Our target is a glycosyltransferase family 92 protein from Lactuca: MWHVRLLNTPFNPKVVYDGHPTLFTIKLYHGGEFTKYPDVRYIDGTVNYVDMVDIDEFSVHELDAIMKGFRYGFPPVIYYHFLVPGGDFHFGLRPLGNDQDVANFSQYASEHKVMKVYTECNVRVSGLSILSM

Our starting binder is this nanobody, numbered sequentially like the target: QVQLQESGGGLVQAGGSLRLSCKASGILLRKFPVTWYRQAPGKERELVALISTKDISVTVDSVKGRFTISRDNVQNTVYLEMNNLKPEDTAVYYCNAFNSKTFESYWGQGTQVTVSS

A model of the two together, with the target as the first chain:
């Protein structure tokens, strides 16, 4: 079972998960939005770490459960992207919305142990941050 | 109401051993990931060890090979076995149980561990 890490807590997933090949950490960017081309960035969001995520149990449903815990409402629809390790926002962002996307994601997760996941609402709720509530 | 109580801290010489306990009431610890944190004076609280609901345990680099986390579901207790203690292990040790459905964390009040050189 995954847990949300206490902020400002040192944690090195590559060392900590040594001997546990299916465990990884999600660096979750949420409550923000992507800026438009050409200088794509994720702005106005919050970062949390979700530890002890298991590749064998991970799905988009688990991401939805995490977002519900952060009090994101249902609806709106939440879109997920992950960043290919070492990639940039122009060429490295990948969708994370179906079983094939999860399979692709899981290949990177097993090797890199930390995966960046970005969330985006279908309808932008400007000025609203779920974590400030 | 949910309560976590740490015990087993104290003063010990470097190279010594202690076993910390985190006993729960109001919840069944087998249903939650449980984490040991520690905080030395003037420092940020840091993660030390974690045990999942499937009894998969991990420890951070600074204590790997020296500390072991375990769970006793009959006693509703999580342990931290600390061996080969060093002065830098001196801290208040806290246990935490995380409820993923409510995003509540249950904390104990902490137990002091002091390692003399």
């Amino acid at each position: 079972m995954w847990h949300v890490r206490l902020l400002n807590t040192p944690f090195n997933p590559k060392v900590v998960y040594d001997g546990h090949p299916t465990l990884f950490t999600i660096k979750l960017y949420h409550g923000g939005e992507f800026t438009k081309y050409p200088d794509v960035r994720y702005i106005d969001g919050t970062v949390n770490y979700v530890d002890m995520v298991d590749i064998d149990e991970f799905s988009v449903h688990e991401l939805d459960a995490i977002m519900k815990g952060f009090r994101y409402g249902f609806p709106p629809v939440i879109y997920y992207h992950f960043l290919v390790p070492g990639g940039d926002f122009h060429f490295g962002l990948r969708p994370l919305g179906n079983d094939q996307d999860v399979a692709n994601f899981s290949q990177y997760a097993s090797e890199h142990k930390v995966m960046k996941v970005y969330t985006e609402c279908n309808v932008r709720v400007s000025g609203l941050s779920i974590l400030s509530m | 109401q949910v309560q976590l109580q740490e015990s087993g801290g104290g003063l010990v010489q470097a190279g010594g051993s202690l076993r910390l306990s985190c006993k729960a009431s109001g919840i069944l610890l087998r249903k939650f990931p449980v984490t040991w944190y520690r905080q030395a004076p003037g420092k940020e609280r840091e993660l030390v060890a974690l045990i999942s609901t499937k009894d998969i345990s991990v420890t951070v680099d600074s204590v790997k090979g020296r500390f072991t986390i375990s769970r006793d579901n009959v006693q509703n207790t999580v342990y931290l076995e600390m061996n080969n203690l060093k002065p830098e292990d001196t801290a208040v040790y806290y246990c935490n149980a995380f409820n993923s459905k409510t995003f509540e964390s249950y904390w104990g009040q902490g137990t002091q561990v002091t390692v003399s050189s």

Nothing here is measured; every structure and every effect on binding is a computed prediction.

Following p.Phe98Trp and p.Ser100Val, both in CDR3, the binder is predicted to bind less tightly. At the start, its Phe98 lies against target Trp2, His3 and Val4, and its Ser100 also meets Trp2. The mutant cannot be placed reliably, so its contacts offer no explanation, and the start remains the running best.

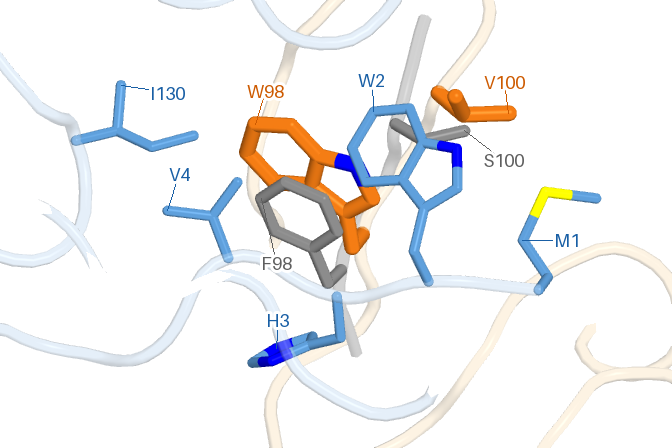
Here are p.Phe98Trp and p.Ser100Val near target Trp2, His3 and Val4, with old side chains gray, new ones orange and target residues blue. Throughout, dashed lines are the polar contacts of just the one model drawn; the discussion ignores those that don't recur across predictions.

The mutant with p.Ser100Asn gives a predicted affinity gain. Asparagine keeps serine's contact with target Trp2 and also reaches Met1, so a slightly longer polar side chain may suit this chain end. Nearby, binder Pro33 picks up target His3, while binder Phe98 lets go of Trp2. We carry Asn100 forward.

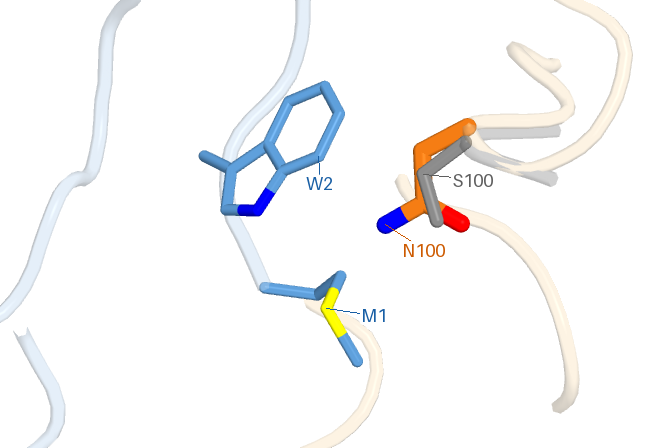
This is p.Ser100Asn beside target Met1 and Trp2.

For p.Ser57Ala, in CDR2, modelled affinity shows no real departure from the running best. Serine makes a backbone hydrogen bond to target His20, which alanine only grazes. That bond appears dispensable, but the edit is not kept.

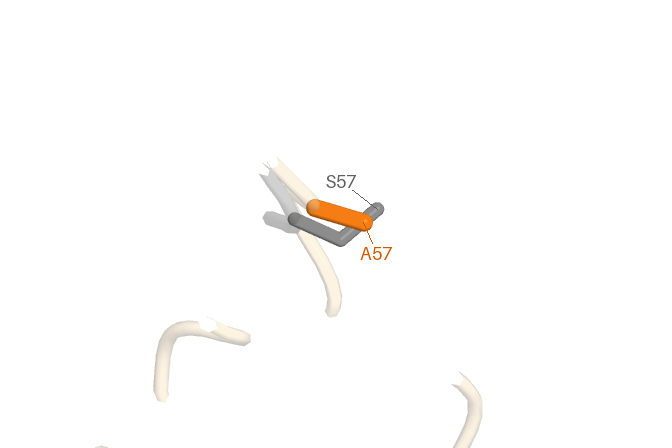
This is p.Ser57Ala, with no target residue close enough to draw.

We next examine p.Ile56Lys with p.Lys101Ser, and the computed result is a gain in binding. In CDR2, Ile56 rests against target His20. Lysine keeps that contact, reaches Leu23, hydrogen-bonds to Thr22 and forms a salt bridge with Asp54. Binder position 101, in CDR3, has no lasting contact either way. The charge pairing is a plausible cause, though the edits are not separated here. Both go forward.

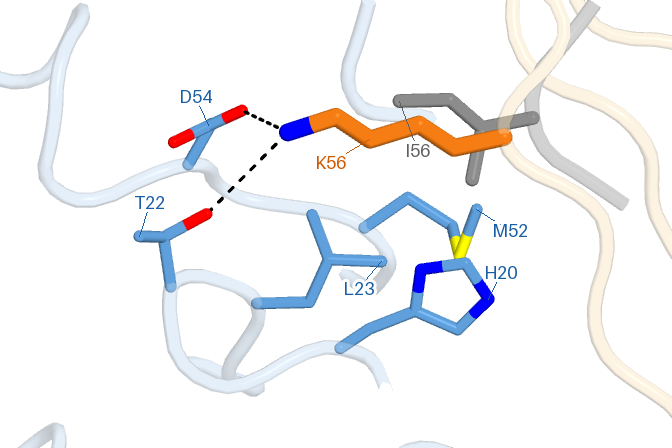
We see p.Ile56Lys among target His20, Thr22, Leu23 and Asp54.

With p.Thr102Gly and p.Phe103Val in CDR3, the binder is expected to bind far less tightly. Its Thr102 makes a backbone hydrogen bond to target Arg71, and its Phe103 nestles among target Trp2, Val4, Ile66, Gly69 and Phe70. Glycine may loosen the loop and valine may underfill that hydrophobic patch, but we have no trustworthy model of this complex.

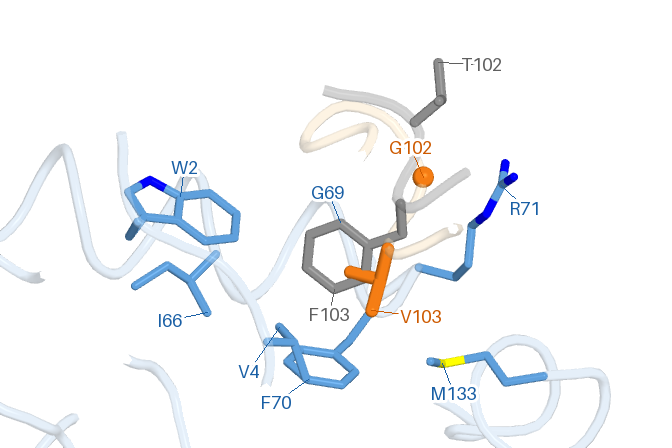
Here are p.Thr102Gly and p.Phe103Val with target Trp2, Val4, Phe70 and Arg71.

Pairing p.Phe98Trp with p.Thr102Arg brings a large predicted affinity loss. Tryptophan covers target His3 and Val4 just as phenylalanine does. Arginine loses the bond to target Arg71 and finds no stable partner. Other binder residues also give up packing against target His3, Val15 and Leu23. Either edit could contribute.

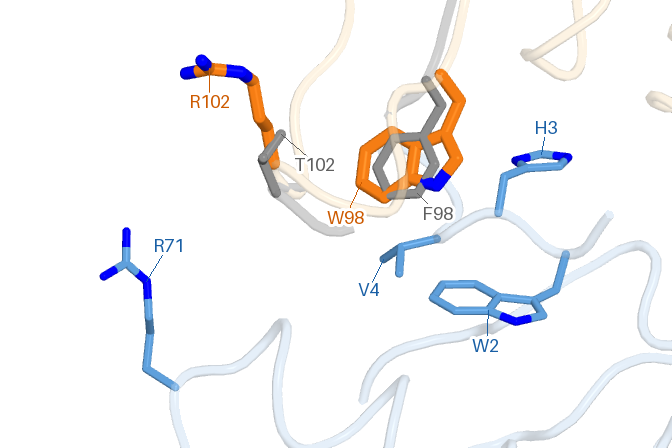
This view shows p.Phe98Trp and p.Thr102Arg with target Trp2, His3, Val4 and Arg71.

For p.Thr102Val alone, modelled affinity declines steeply from the running best. Valine has nearly threonine's shape but lacks its hydroxyl, and the bond to target Arg71 disappears. Since that bond involves the backbone, threonine may act by holding the loop in a suitable conformation.

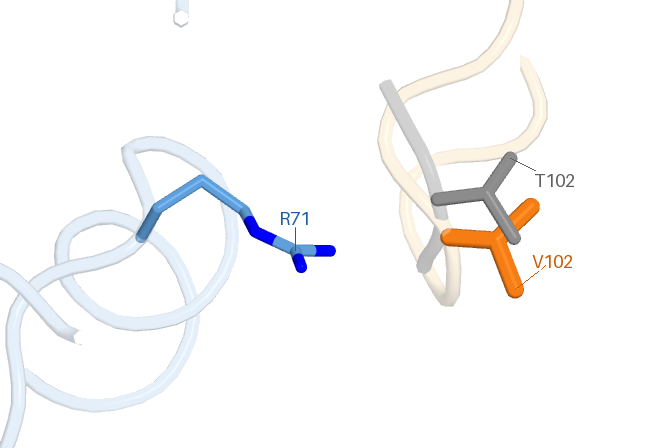
This is p.Thr102Val beside target Arg71.

When we examine p.Leu50His with p.Thr102Ser, computed binding falls far below the running best. In CDR2, histidine retains leucine's contacts with target His3 and Met52, though it is more polar. Binder Thr53 loses target Met1, and binder Pro33 loses His3. Serine fails to keep the bond to target Arg71, suggesting that a hydroxyl without threonine's branching is not enough.

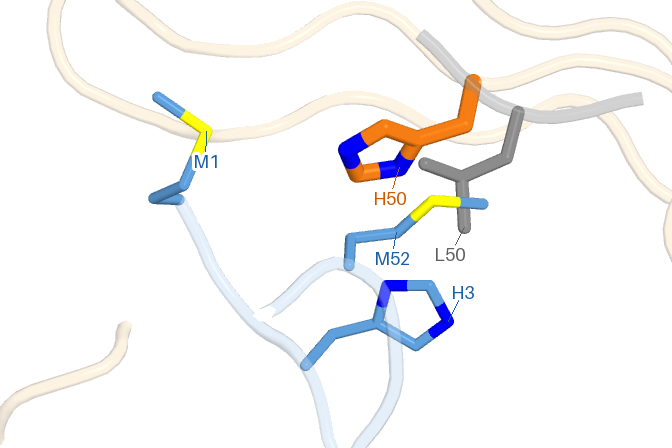
We see p.Leu50His near target Met1, His3 and Met52.

Following p.Lys56Arg and p.Ser57Arg, the binder is predicted to hold the target less tightly. Its Arg56 preserves the salt bridge with target Asp54 but drops lysine's contacts with His20, Thr22 and Leu23. Its Arg57 keeps the backbone bond to His20, while its Lys64 stops packing against target Val15. More positive charge apparently does not make up for a poorer fit.

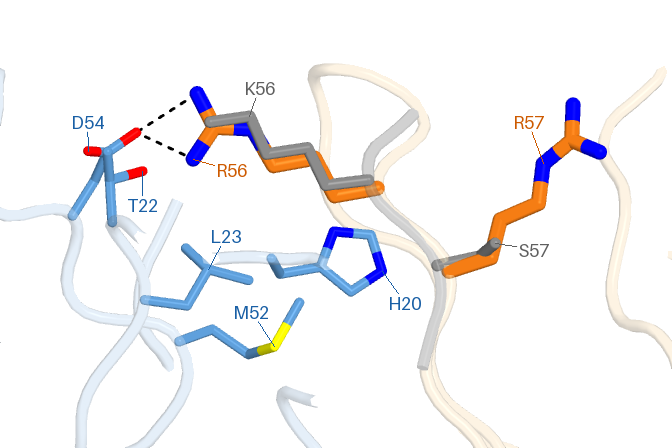
Here are p.Lys56Arg and p.Ser57Arg with target His20, Thr22, Leu23 and Asp54.

The mutant carrying p.Leu50Phe and p.Asn100Ala shows a large predicted affinity loss. Phenylalanine meets target His3 and Met52, as leucine does. Alanine still touches target Met1 and Trp2, but cannot make the hydrogen bond that asparagine offers the Trp2 backbone in the running best. Among other shifts, binder Thr53 loses its bond to the Met1 backbone, and binder Glu44 gains target Asn8. The missing hydrogen bonds may matter, as may the bulkier ring.

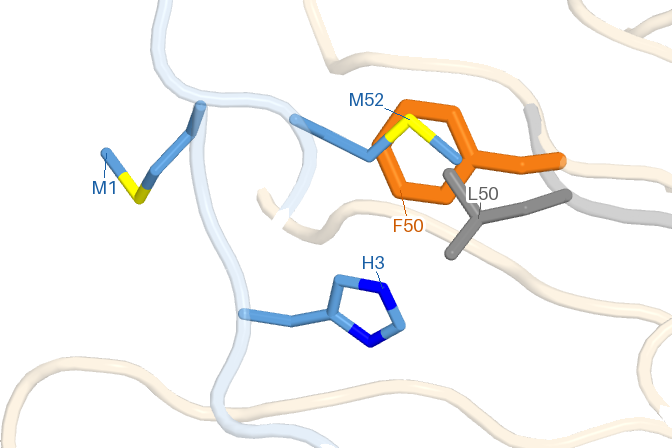
This is p.Leu50Phe near target Met1, His3 and Met52.

For p.Phe98Tyr with p.Asn100Lys, modelled affinity drops sharply. Tyrosine keeps target His3 and trades packing against Val4 for a hydrogen bond to its backbone. Lysine still touches target Trp2, but loses Met1 and the bond to the Trp2 backbone. Binder Thr53 also releases Met1, so a looser grip on the target's first residues is a likely explanation.

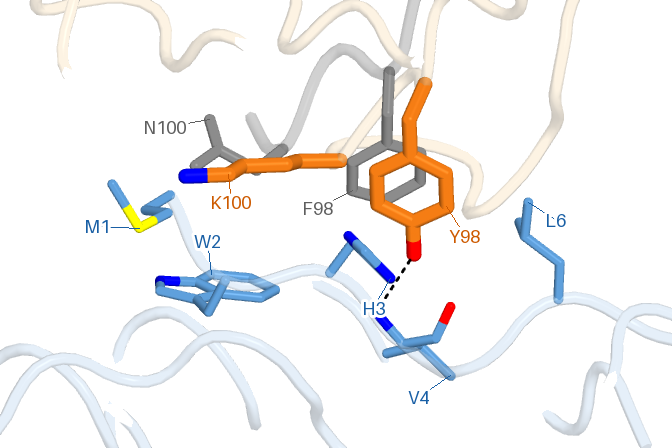
We see p.Phe98Tyr and p.Asn100Lys along target Met1, Trp2, His3 and Val4.

Now we examine p.Ser57Ala, p.Val58Pro and p.Phe103Leu together, and predicted binding improves on the running best. In CDR2, proline keeps valine's contacts with target Val16 and Met52 and adds His20 and Leu23, while alanine again gives up the His20 bond. In CDR3, leucine holds target Trp2, Val4, Gly69 and Phe70, but no longer Ile66. Since the alanine edit is neutral alone, proline's broader packing is an attractive explanation, although leucine may contribute. All three go forward.

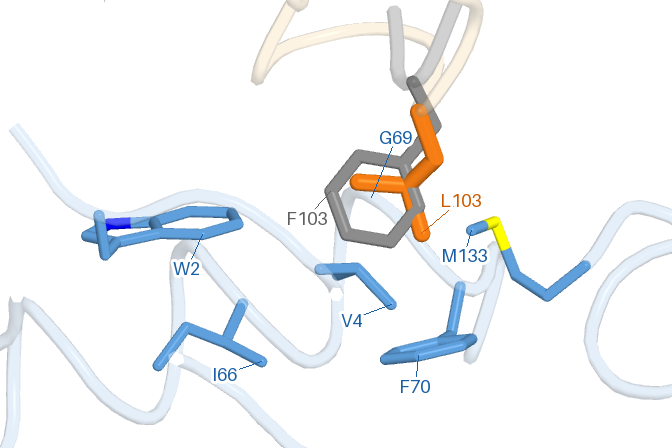
This is p.Phe103Leu among target Trp2, Val4, Ile66, Gly69 and Phe70.

After p.Pro58Ala and p.Phe98Ser, the binder is expected to bind much less tightly. Both edits remove a ring, one from the target patch around Val16 and Met52, the other from Trp2, His3 and Val4. Lost hydrophobic packing is a reasonable guess, but the mutant's position on the target is too uncertain to confirm it.

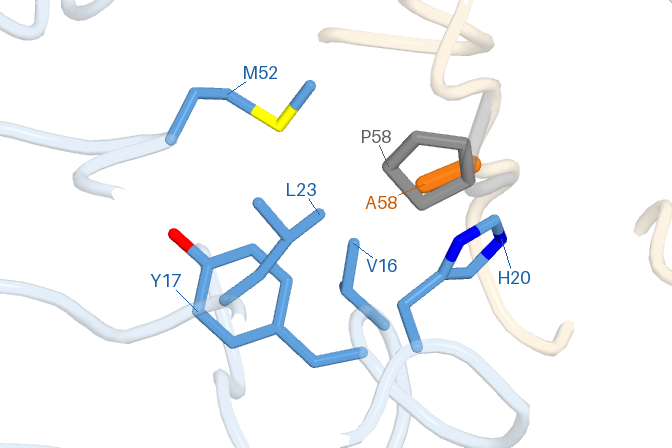
Here p.Pro58Ala is laid onto the earlier design's pose, near target Val16, Tyr17, His20, Leu23 and Met52.

The CDR2 edit p.Lys54Ser leaves predicted affinity roughly at parity. Lysine forms a salt bridge with target Glu57, which the short serine hardly reaches. The bridge seems to add little, perhaps because water competes for both charges. The running best keeps Lys54.

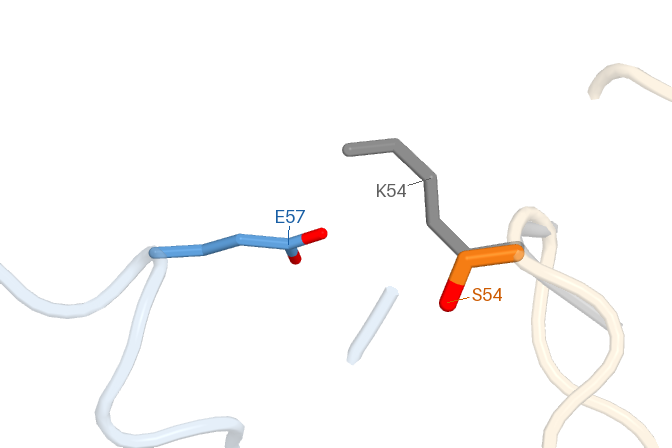
This is p.Lys54Ser beside target Glu57.

For p.Thr59Glu in CDR2 with p.Ser105Asn in CDR3, modelled affinity improves. Glutamate, like threonine, only brushes target Val16, and asparagine just reaches target Leu6, where serine has no steady contact. That explains little. Elsewhere, binder Lys64 exchanges its hold on target Val15 for a salt bridge with Asp18, and binder Leu50 leaves target His3, so the benefit may be indirect. We keep both edits.

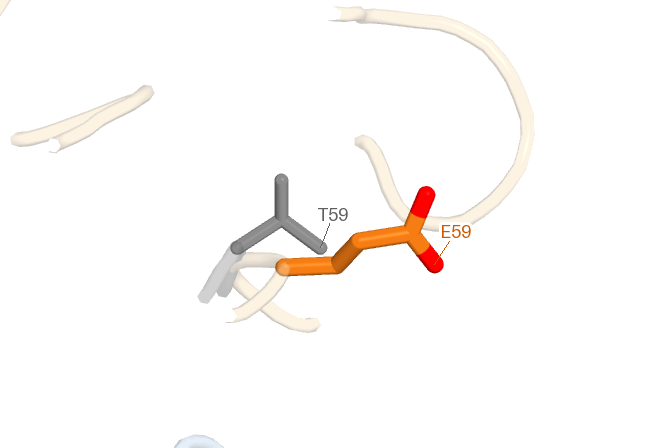
We see p.Thr59Glu, with no target residue near enough to draw.

We examine p.Lys56Ile, and computed binding is about level with the running best. Restoring isoleucine removes the hydrogen bond to target Thr22 and the salt bridge with Asp54, leaving only glancing contacts. Binder Lys64 also loses target Asp18, and binder Pro58 loses target Leu23. The contacts do not explain why this costs so little. Lys56 stays, though it appears inessential in this setting.

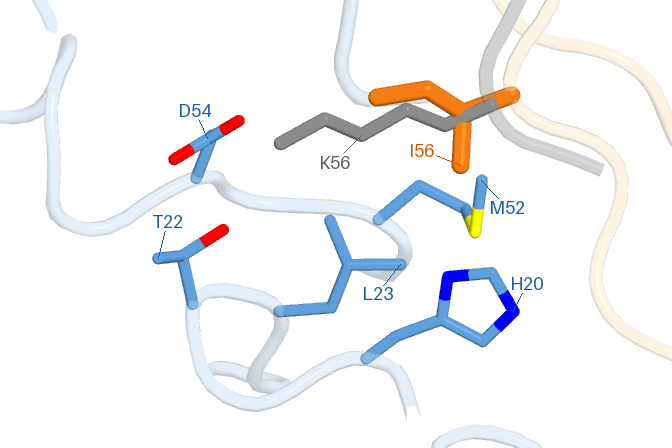
This is p.Lys56Ile among target His20, Thr22, Leu23, Met52 and Asp54.

The best design overall therefore carries p.Ile56Lys, p.Ser57Ala, p.Val58Pro, p.Thr59Glu, p.Ser100Asn, p.Lys101Ser, p.Phe103Leu and p.Ser105Asn. It is predicted to bind far better than the start, with a confidently modelled interface.

Here is its sequence: QVQLQESGGGLVQAGGSLRLSCKASGILLRKFPVTWYRQAPGKERELVALISTKDKAPEVDSVKGRFTISRDNVQNTVYLEMNNLKPEDTAVYYCNAFNNSTLENYWGQGTQVTVSS

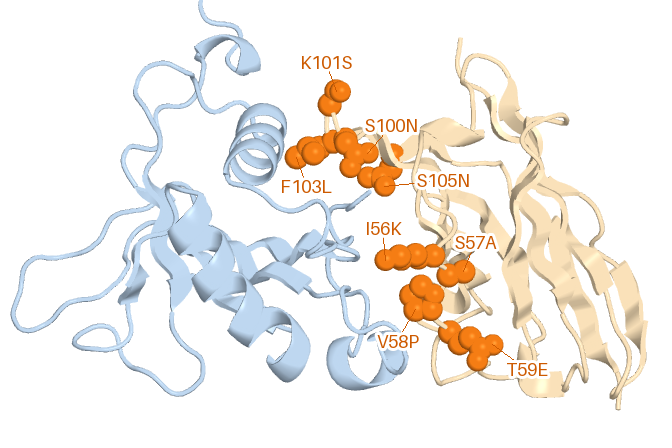
The whole complex shows the target in pale blue and the binder in pale orange, with side chains that differ from the start as orange spheres.

So what does this target want? The predictions favor a CDR3 that grips the target's first residues: Phe98 against target Trp2, His3 and Val4, Asn100 bonding to the Trp2 backbone, and a sizeable hydrophobic side chain, leucine or phenylalanine, at binder position 103. They strongly prefer threonine to valine at position 102, although its bond to target Arg71 is not a steady feature of the final complex.

In CDR2, they favor Pro58 against the target patch around Val16, Leu23 and Met52, with binder Leu50 alongside and binder Thr53 holding target Met1. The salt bridges from binder positions 54 and 56 each look optional. What the predictions discourage is replacing the binder's Thr102 and, on the evidence of combined edits only, exchanging its Leu50, Phe98 or Asn100, shrinking position 58 to alanine or 103 to valine, or putting arginines at both 56 and 57.